# Side-chain swaps in a nanobody modelled against Asp/Glu racemase

The target was an Asp/Glu racemase from Burkholderiales.

Target sequence: MLPAPATKDSVFPMPRIALIHALAHSVAPINGAFERDWPQAVRMNLLDDSLSADLAAGGGGLDGAMHERFARLARYAVDTGAEGILFTCSAFGPCIDAVARTHAPMPVLRPNVLGD

Starting nanobody, numbered sequentially along the chain: QVQLQESGGGLVQAGGSLRLSCAASGHSFRYYAMGWFRQAPGKEREFVGAIRRNGRGTSYADSVKDRFTISRDNAKNTVYLEMNNLKPEDTAVYYCAAADRPGWFSRNPDELDYWGQGTQVTVSS

Computed backbone of the complex, before any changes:
Amino acid sequence: MLPAPATKDSVFPMPRIALIHALAHSVAPINGAFERDWPQAVRMNLLDDSLSADLAAGGGGLDGAMHERFARLARYAVDTGAEGILFTCSAFGPCIDAVARTHAPMPVLRPNVLGD
Amino acid sequence: QVQLQESGGGLVQAGGSLRLSCAASGHSFRYYAMGWFRQAPGKEREFVGAIRRNGRGTSYADSVKDRFTISRDNAKNTVYLEMNNLKPEDTAVYYCAAADRPGWFSRNPDELDYWGQGTQVTVSS
């Protein structure tokens, strides 16, 4: 679950949300959805557009190196002050799920959680 | 499941300084915003200030702004309240608090989930 929306008593009403993309094409539509549905979120966009190519070069399997890469991306986002992470890349579900377990109770979400 | 314990309260003369500590238990401390409230006798708990989970953002009540500083050390699971230029009106029991929602904090004490036991600060004139 993403951080709660602001209330009149919220002290920090504009949380930073890290949007982590594997494809440049994801950036605009995901930011557009946040502008419509959650404009209070301060969005950080982090694009690693080599993720998909590297997955393909490794035969499509999610290995330990890819898991570690996702751990590093999440750790970077957390260290910069993100209060939630959305990975917009559906092909990496197991890696995202492992990151979500590591950083609980902070929300770390994969694409289907924001709805269709 | 966060347990909070304040320390560092005491008696201090007006114009003096005091540093309060709030020790937190648990491995998830670094994901919570933290804050301080105070309660003088016969009064409601009032917001003092809060700090973002990474320490890079604070908010203070107008009555303490520029005199109080909140900081945190996530490696030690501790939040601090540095109180300077203390006044008799600052006399209260000071509480640290957190919400059970990562990164979020509220000026309304009814919206917070974890509280310490409090530490008494007394400022003599």

All structures and binding changes described here came from computational prediction, not measurement.

## Trial 1: phenylalanine 105 to leucine

In the starting design, the first reference, Phe105 of the binder's CDR3 packed against target Val11 and Phe12 and shared a backbone hydrogen bond with Val11. Predicted binding was improved by leucine, and this variant became the reference.

Leu105 kept both interactions with Val11 but gave up Phe12. Elsewhere, binder Arg53 gained packing on target Glu83, and binder Ser106 lost its hydrogen bond to the target's Asp9 backbone. A smaller hydrophobic group may have fitted more easily beside Val11.

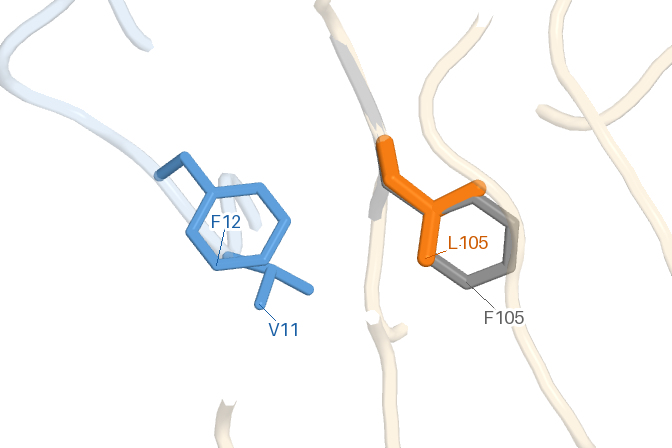
Phenylalanine 105 to leucine beside target Val11 and Phe12, with the old side chain in gray, the new one in orange and target residues in blue. Here and below, any dashes link polar atoms that lie close in one sampled model; only those that persist from model to model count as bonds in the text.

## Trial 2: serine 28 to alanine

Ser28, in CDR1, only grazed target Pro105. The swap to alanine was predicted to be neutral, so the reference stood. Alanine brushed the same proline, suggesting that the hydroxyl had added little.

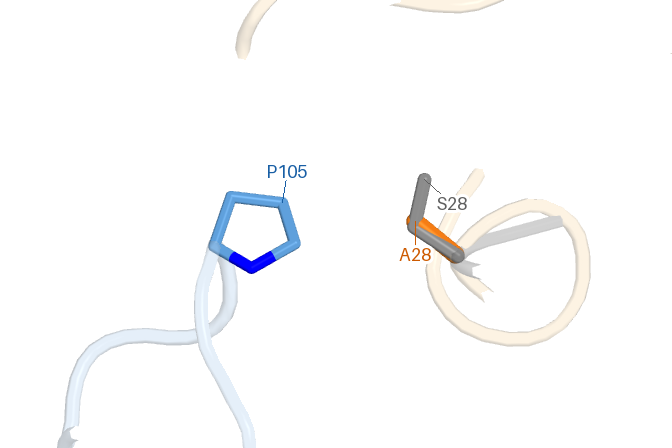
Serine 28 to alanine near target Pro105.

## Trial 3: methionine 34 to leucine

Met34 of CDR1 had no consistent contact with the target. With leucine there, predicted binding was unchanged, and the swap was not kept. Leucine also stayed clear of the target, and one hydrophobic residue presumably served as well as the other.

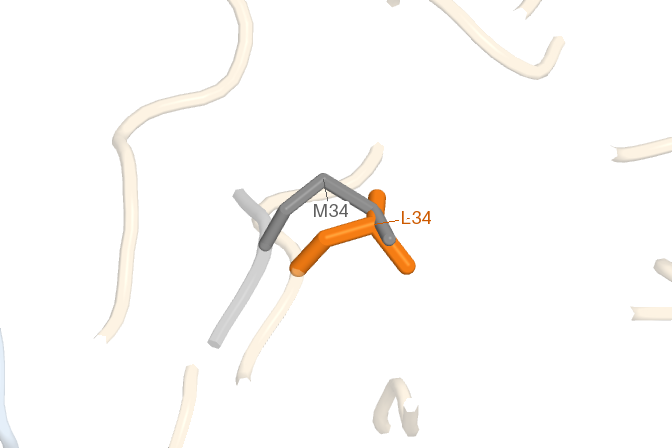
Methionine 34 to leucine, with no target residue near enough to be drawn.

## Trial 4: arginine 53 to serine

From CDR2, Arg53 hydrogen-bonded to the backbone of target Val78 and Ala82 and lay against Glu83. Serine was predicted to be beneficial and joined Leu105 in the reference.

Ser53 hydrogen-bonded to Glu83, while binder Arg56 gained a hydrogen bond to the backbone of target Thr80. The shorter side chain may have let CDR2 settle against the end of this target helix.

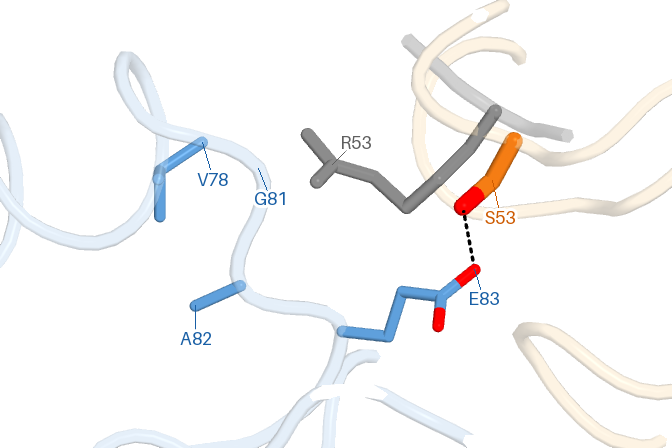
Arginine 53 to serine beside target Val78, Gly81, Ala82 and Glu83.

## Trial 5: arginine 52 to tryptophan

Arg52, also in CDR2, packed against target Phe12, hydrogen-bonded to the Met14 backbone and formed a salt bridge with Glu83. Tryptophan sharply reduced predicted binding and was discarded.

The variant could not be placed reliably on the target, so its contacts were unknown. A rigid, neutral indole cannot form a salt bridge, and it probably suited this site poorly in both shape and charge.

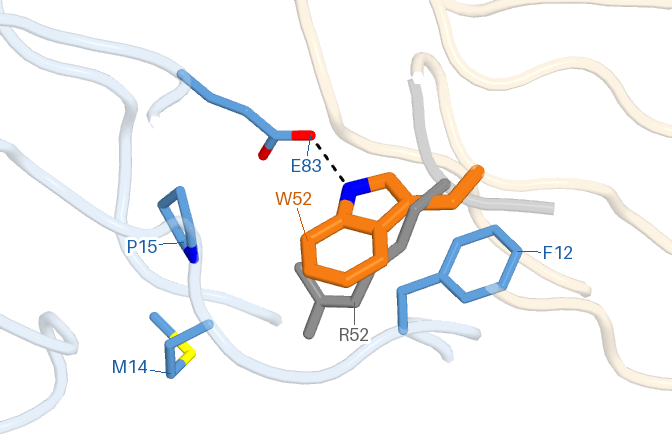
Arginine 52 to tryptophan near target Phe12, Met14, Pro15 and Glu83.

## Trial 6: glutamate 111 to asparagine

Glu111 of CDR3 held its negative charge close to that of target Asp9. Asparagine left predicted binding essentially unchanged, and the reference kept glutamate.

Asn111 made no lasting contact. Binder Trp104 gained packing on Asp9 but lost its hydrogen bond to target Ser10. Binder Leu105 stopped packing on Val11, and Arg107 lost its backbone bond to Asp9. These losses may have offset any relief from charge repulsion.

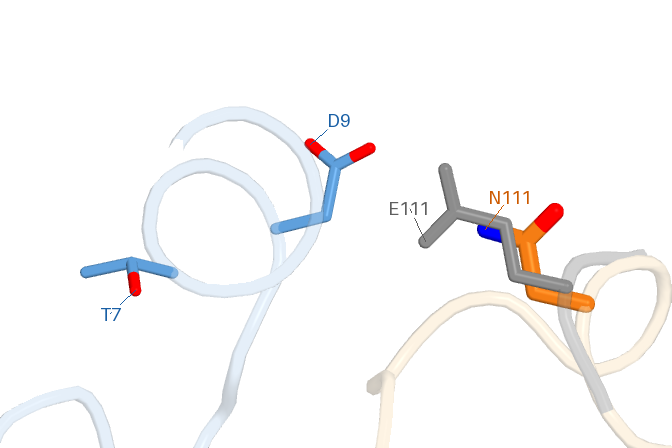
Glutamate 111 to asparagine near target Thr7 and Asp9.

## Trial 7: tyrosine 32 to alanine

Tyr32 of CDR1 rested against target Pro105. The alanine swap was predicted to be deleterious and was set aside. Ala32 no longer held any contact with the target. Aromatic rings pack well against proline, and a methyl group was probably too small to substitute.

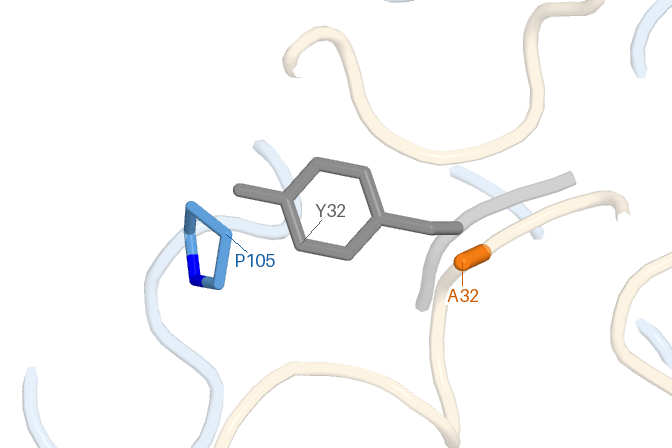
Tyrosine 32 to alanine beside target Pro105.

## Trial 8: arginine 101 to glutamine

Arg101, in CDR3, donated a hydrogen bond to the backbone of target Ala4. Glutamine proved neutral in the prediction, leaving the reference as it was.

Gln101 had no persistent contact. Three other binder residues also lost interactions: Pro102 with target Met106, Trp104 with Ser10, and Leu105 its packing on Val11. The contacts did not explain why this cost so little.

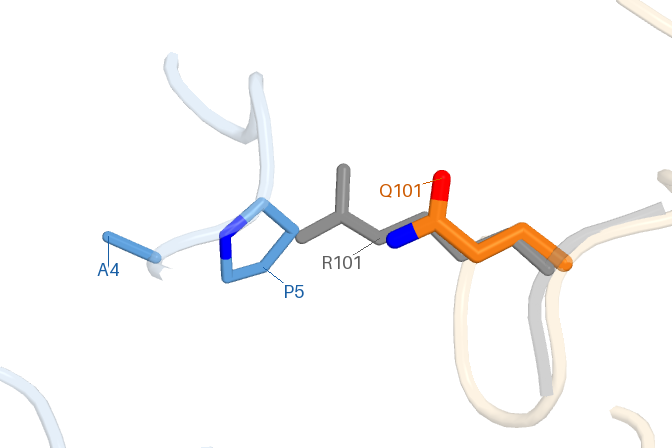
Arginine 101 to glutamine near target Ala4 and Pro5.

## Trial 9: serine 59 to methionine

Ser59 of CDR2 lay just within reach of target Val11 and Phe12. Predicted binding was unchanged by methionine, which was not carried forward. Met59 did pack on Val11, but other binder residues already touched that valine, so more cover may have been redundant.

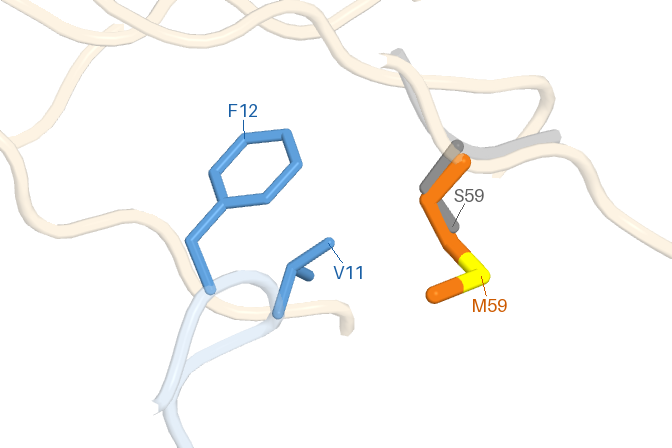
Serine 59 to methionine beside target Val11 and Phe12.

## Trial 10: arginine 107 to glycine

Arg107 of CDR3 packed on target Val11 and made a backbone-to-backbone hydrogen bond with Asp9. With glycine, predicted binding was greatly reduced, and arginine stayed.

Gly107 scarcely met either residue. Binder Trp104 lost its bond to Ser10 and Asn108 its packing on Asp9, although Ser59 gained packing and a hydrogen bond at Val11. Glycine removes the side chain and frees the backbone, which likely loosened CDR3 along this stretch of the target.

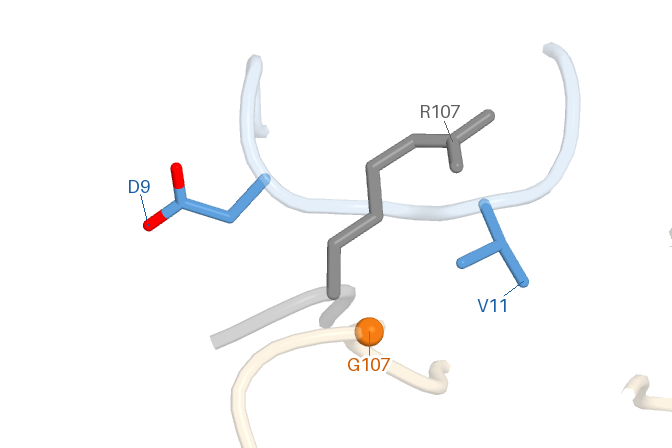
Arginine 107 to glycine beside target Asp9 and Val11.

## Trial 11: serine 53 to lysine

In the reference, Ser53 of CDR2 hydrogen-bonded to target Glu83. Lysine was predicted to be strongly deleterious and was dropped.

Lys53 packed against target Gly81, Ala82 and Glu83 and hydrogen-bonded to the Ala82 backbone, but binder Arg56 lost its bond to Thr80. That bond had also been absent with arginine at 53. Both long, positive side chains may have hindered the seating of CDR2, despite the nearby acid.

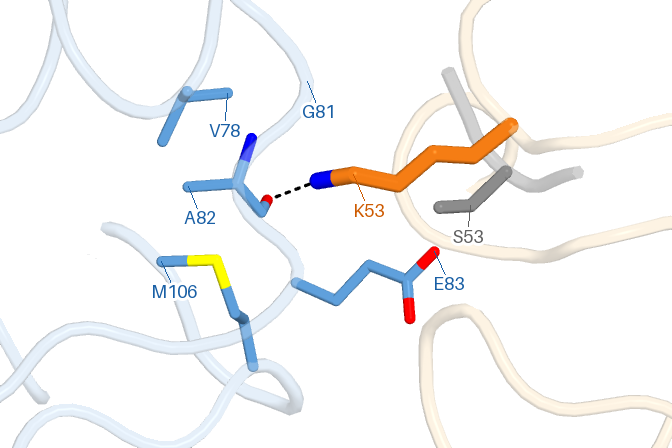
Serine 53 to lysine near target Val78, Gly81, Ala82, Glu83 and Met106.

## Trial 12: asparagine 54 to serine

Asn54, in CDR2, packed against target Gly81 and hydrogen-bonded to its backbone. Serine improved predicted binding and entered the reference alongside Leu105 and Ser53.

Ser54 touched Gly81 only lightly, so no new contact accounted for the gain. A smaller residue may have eased the loop's approach.

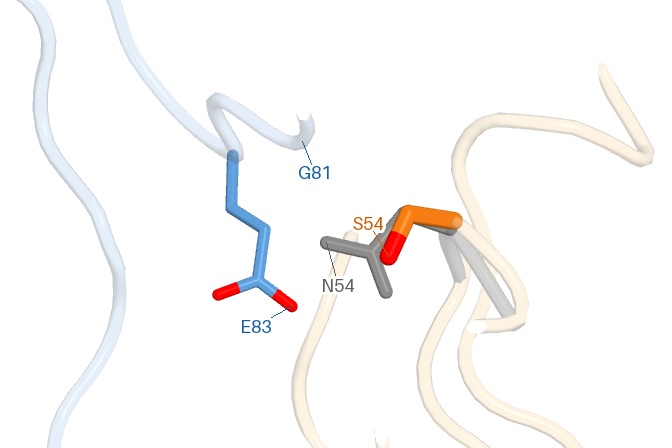
Asparagine 54 to serine beside target Gly81 and Glu83.

## Trial 13: tyrosine 31 to proline

Tyr31 of CDR1 hydrogen-bonded to target His103 and packed against His103, Pro105 and Met106. Predicted binding was severely reduced by proline, and the reference was retained.

No dependable binding arrangement emerged. Proline lacks both the aromatic ring and the hydroxyl, and it restricts the backbone, so lost contacts and a distorted loop could each have contributed.

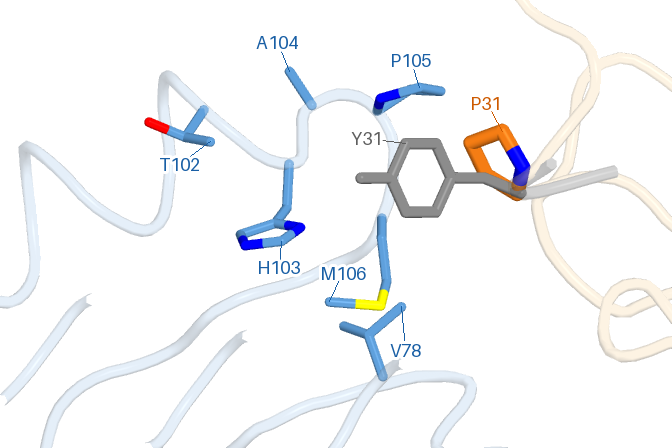
Tyrosine 31 to proline, laid onto the reference pose near target Val78, Thr102, His103, Ala104, Pro105 and Met106.

## Trial 14: arginine 30 to threonine

Arg30 of CDR1 formed a salt bridge with target Asp79. The prediction for threonine was deleterious, so arginine remained. Thr30 made no regular contact, probably because a short, uncharged side chain could neither reach nor complement the aspartate.

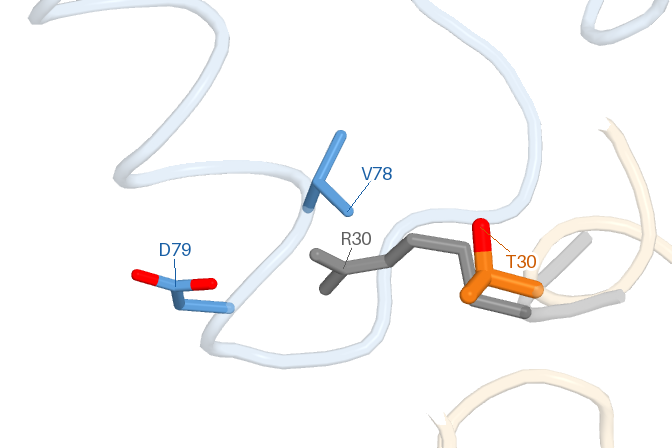
Arginine 30 to threonine near target Val78 and Asp79.

## Trial 15: arginine 52 to tryptophan

With Ser54 now nearby in CDR2, Arg52 still touched target Phe12, the Met14 backbone and Glu83. The tryptophan swap was predicted to be highly deleterious and was not adopted. As in trial 5, no trustworthy pose resulted, suggesting that the smaller neighbour had not eased the demands of this site.

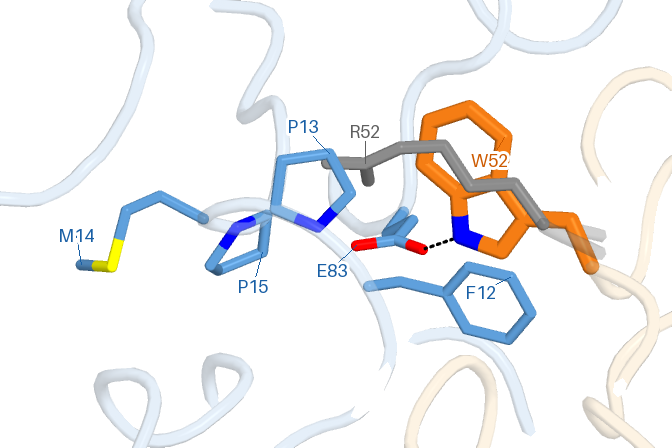
Arginine 52 to tryptophan near target Phe12, Pro13, Met14, Pro15 and Glu83.

## The resulting design

The best design came from trial 12 and carried three swaps: phenylalanine 105 to leucine, arginine 53 to serine and asparagine 54 to serine. Its predicted binding was greatly improved over the start, with moderate confidence in the modelled interface.

Final sequence: QVQLQESGGGLVQAGGSLRLSCAASGHSFRYYAMGWFRQAPGKEREFVGAIRSSGRGTSYADSVKDRFTISRDNAKNTVYLEMNNLKPEDTAVYYCAAADRPGWLSRNPDELDYWGQGTQVTVSS

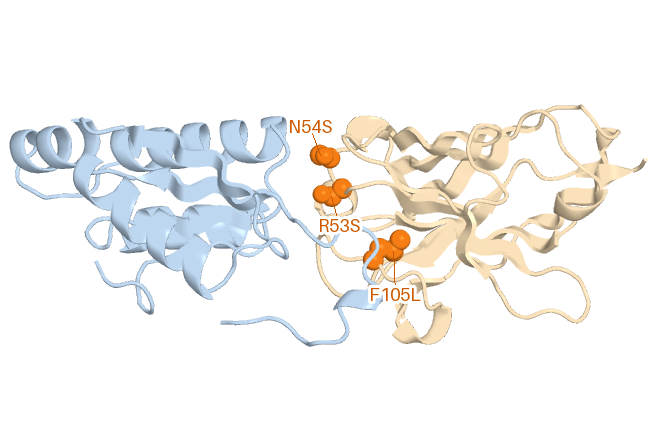
The whole final complex, with the target in pale blue, the binder in pale orange and side chains differing from the start as orange spheres.

## What the predictions favored for this target

The predictions favored a binder that held three patches. Along target Asp9 to Phe12, binder Leu105 and Arg107 combined backbone hydrogen bonds with packing on Val11, and leucine was preferred to phenylalanine at 105. Binder Ala33, Phe47, Ala50, Trp104 and Asn108 also contacted this stretch but were never varied. At target His103, Pro105 and Met106, the aromatic rings of binder Tyr31 and Tyr32 were favored, with the untested Pro102 alongside.

Around target Asp79 to Glu83, positive charge was favored where it formed a salt bridge: binder Arg30 with Asp79, and Arg52 with Glu83. Positions 53 and 54 did best with small serines, seemingly for fit, since neither kept a firm contact in the final model, whereas binder Arg56 held target Thr80.

The swaps to avoid were tryptophan at 52, long positive residues at 53, glycine at 107, proline at 31, alanine at 32 and threonine at 30. Those tried at 28, 34, 59, 101 and 111 made little predicted difference, even when they added packing or removed a like charge.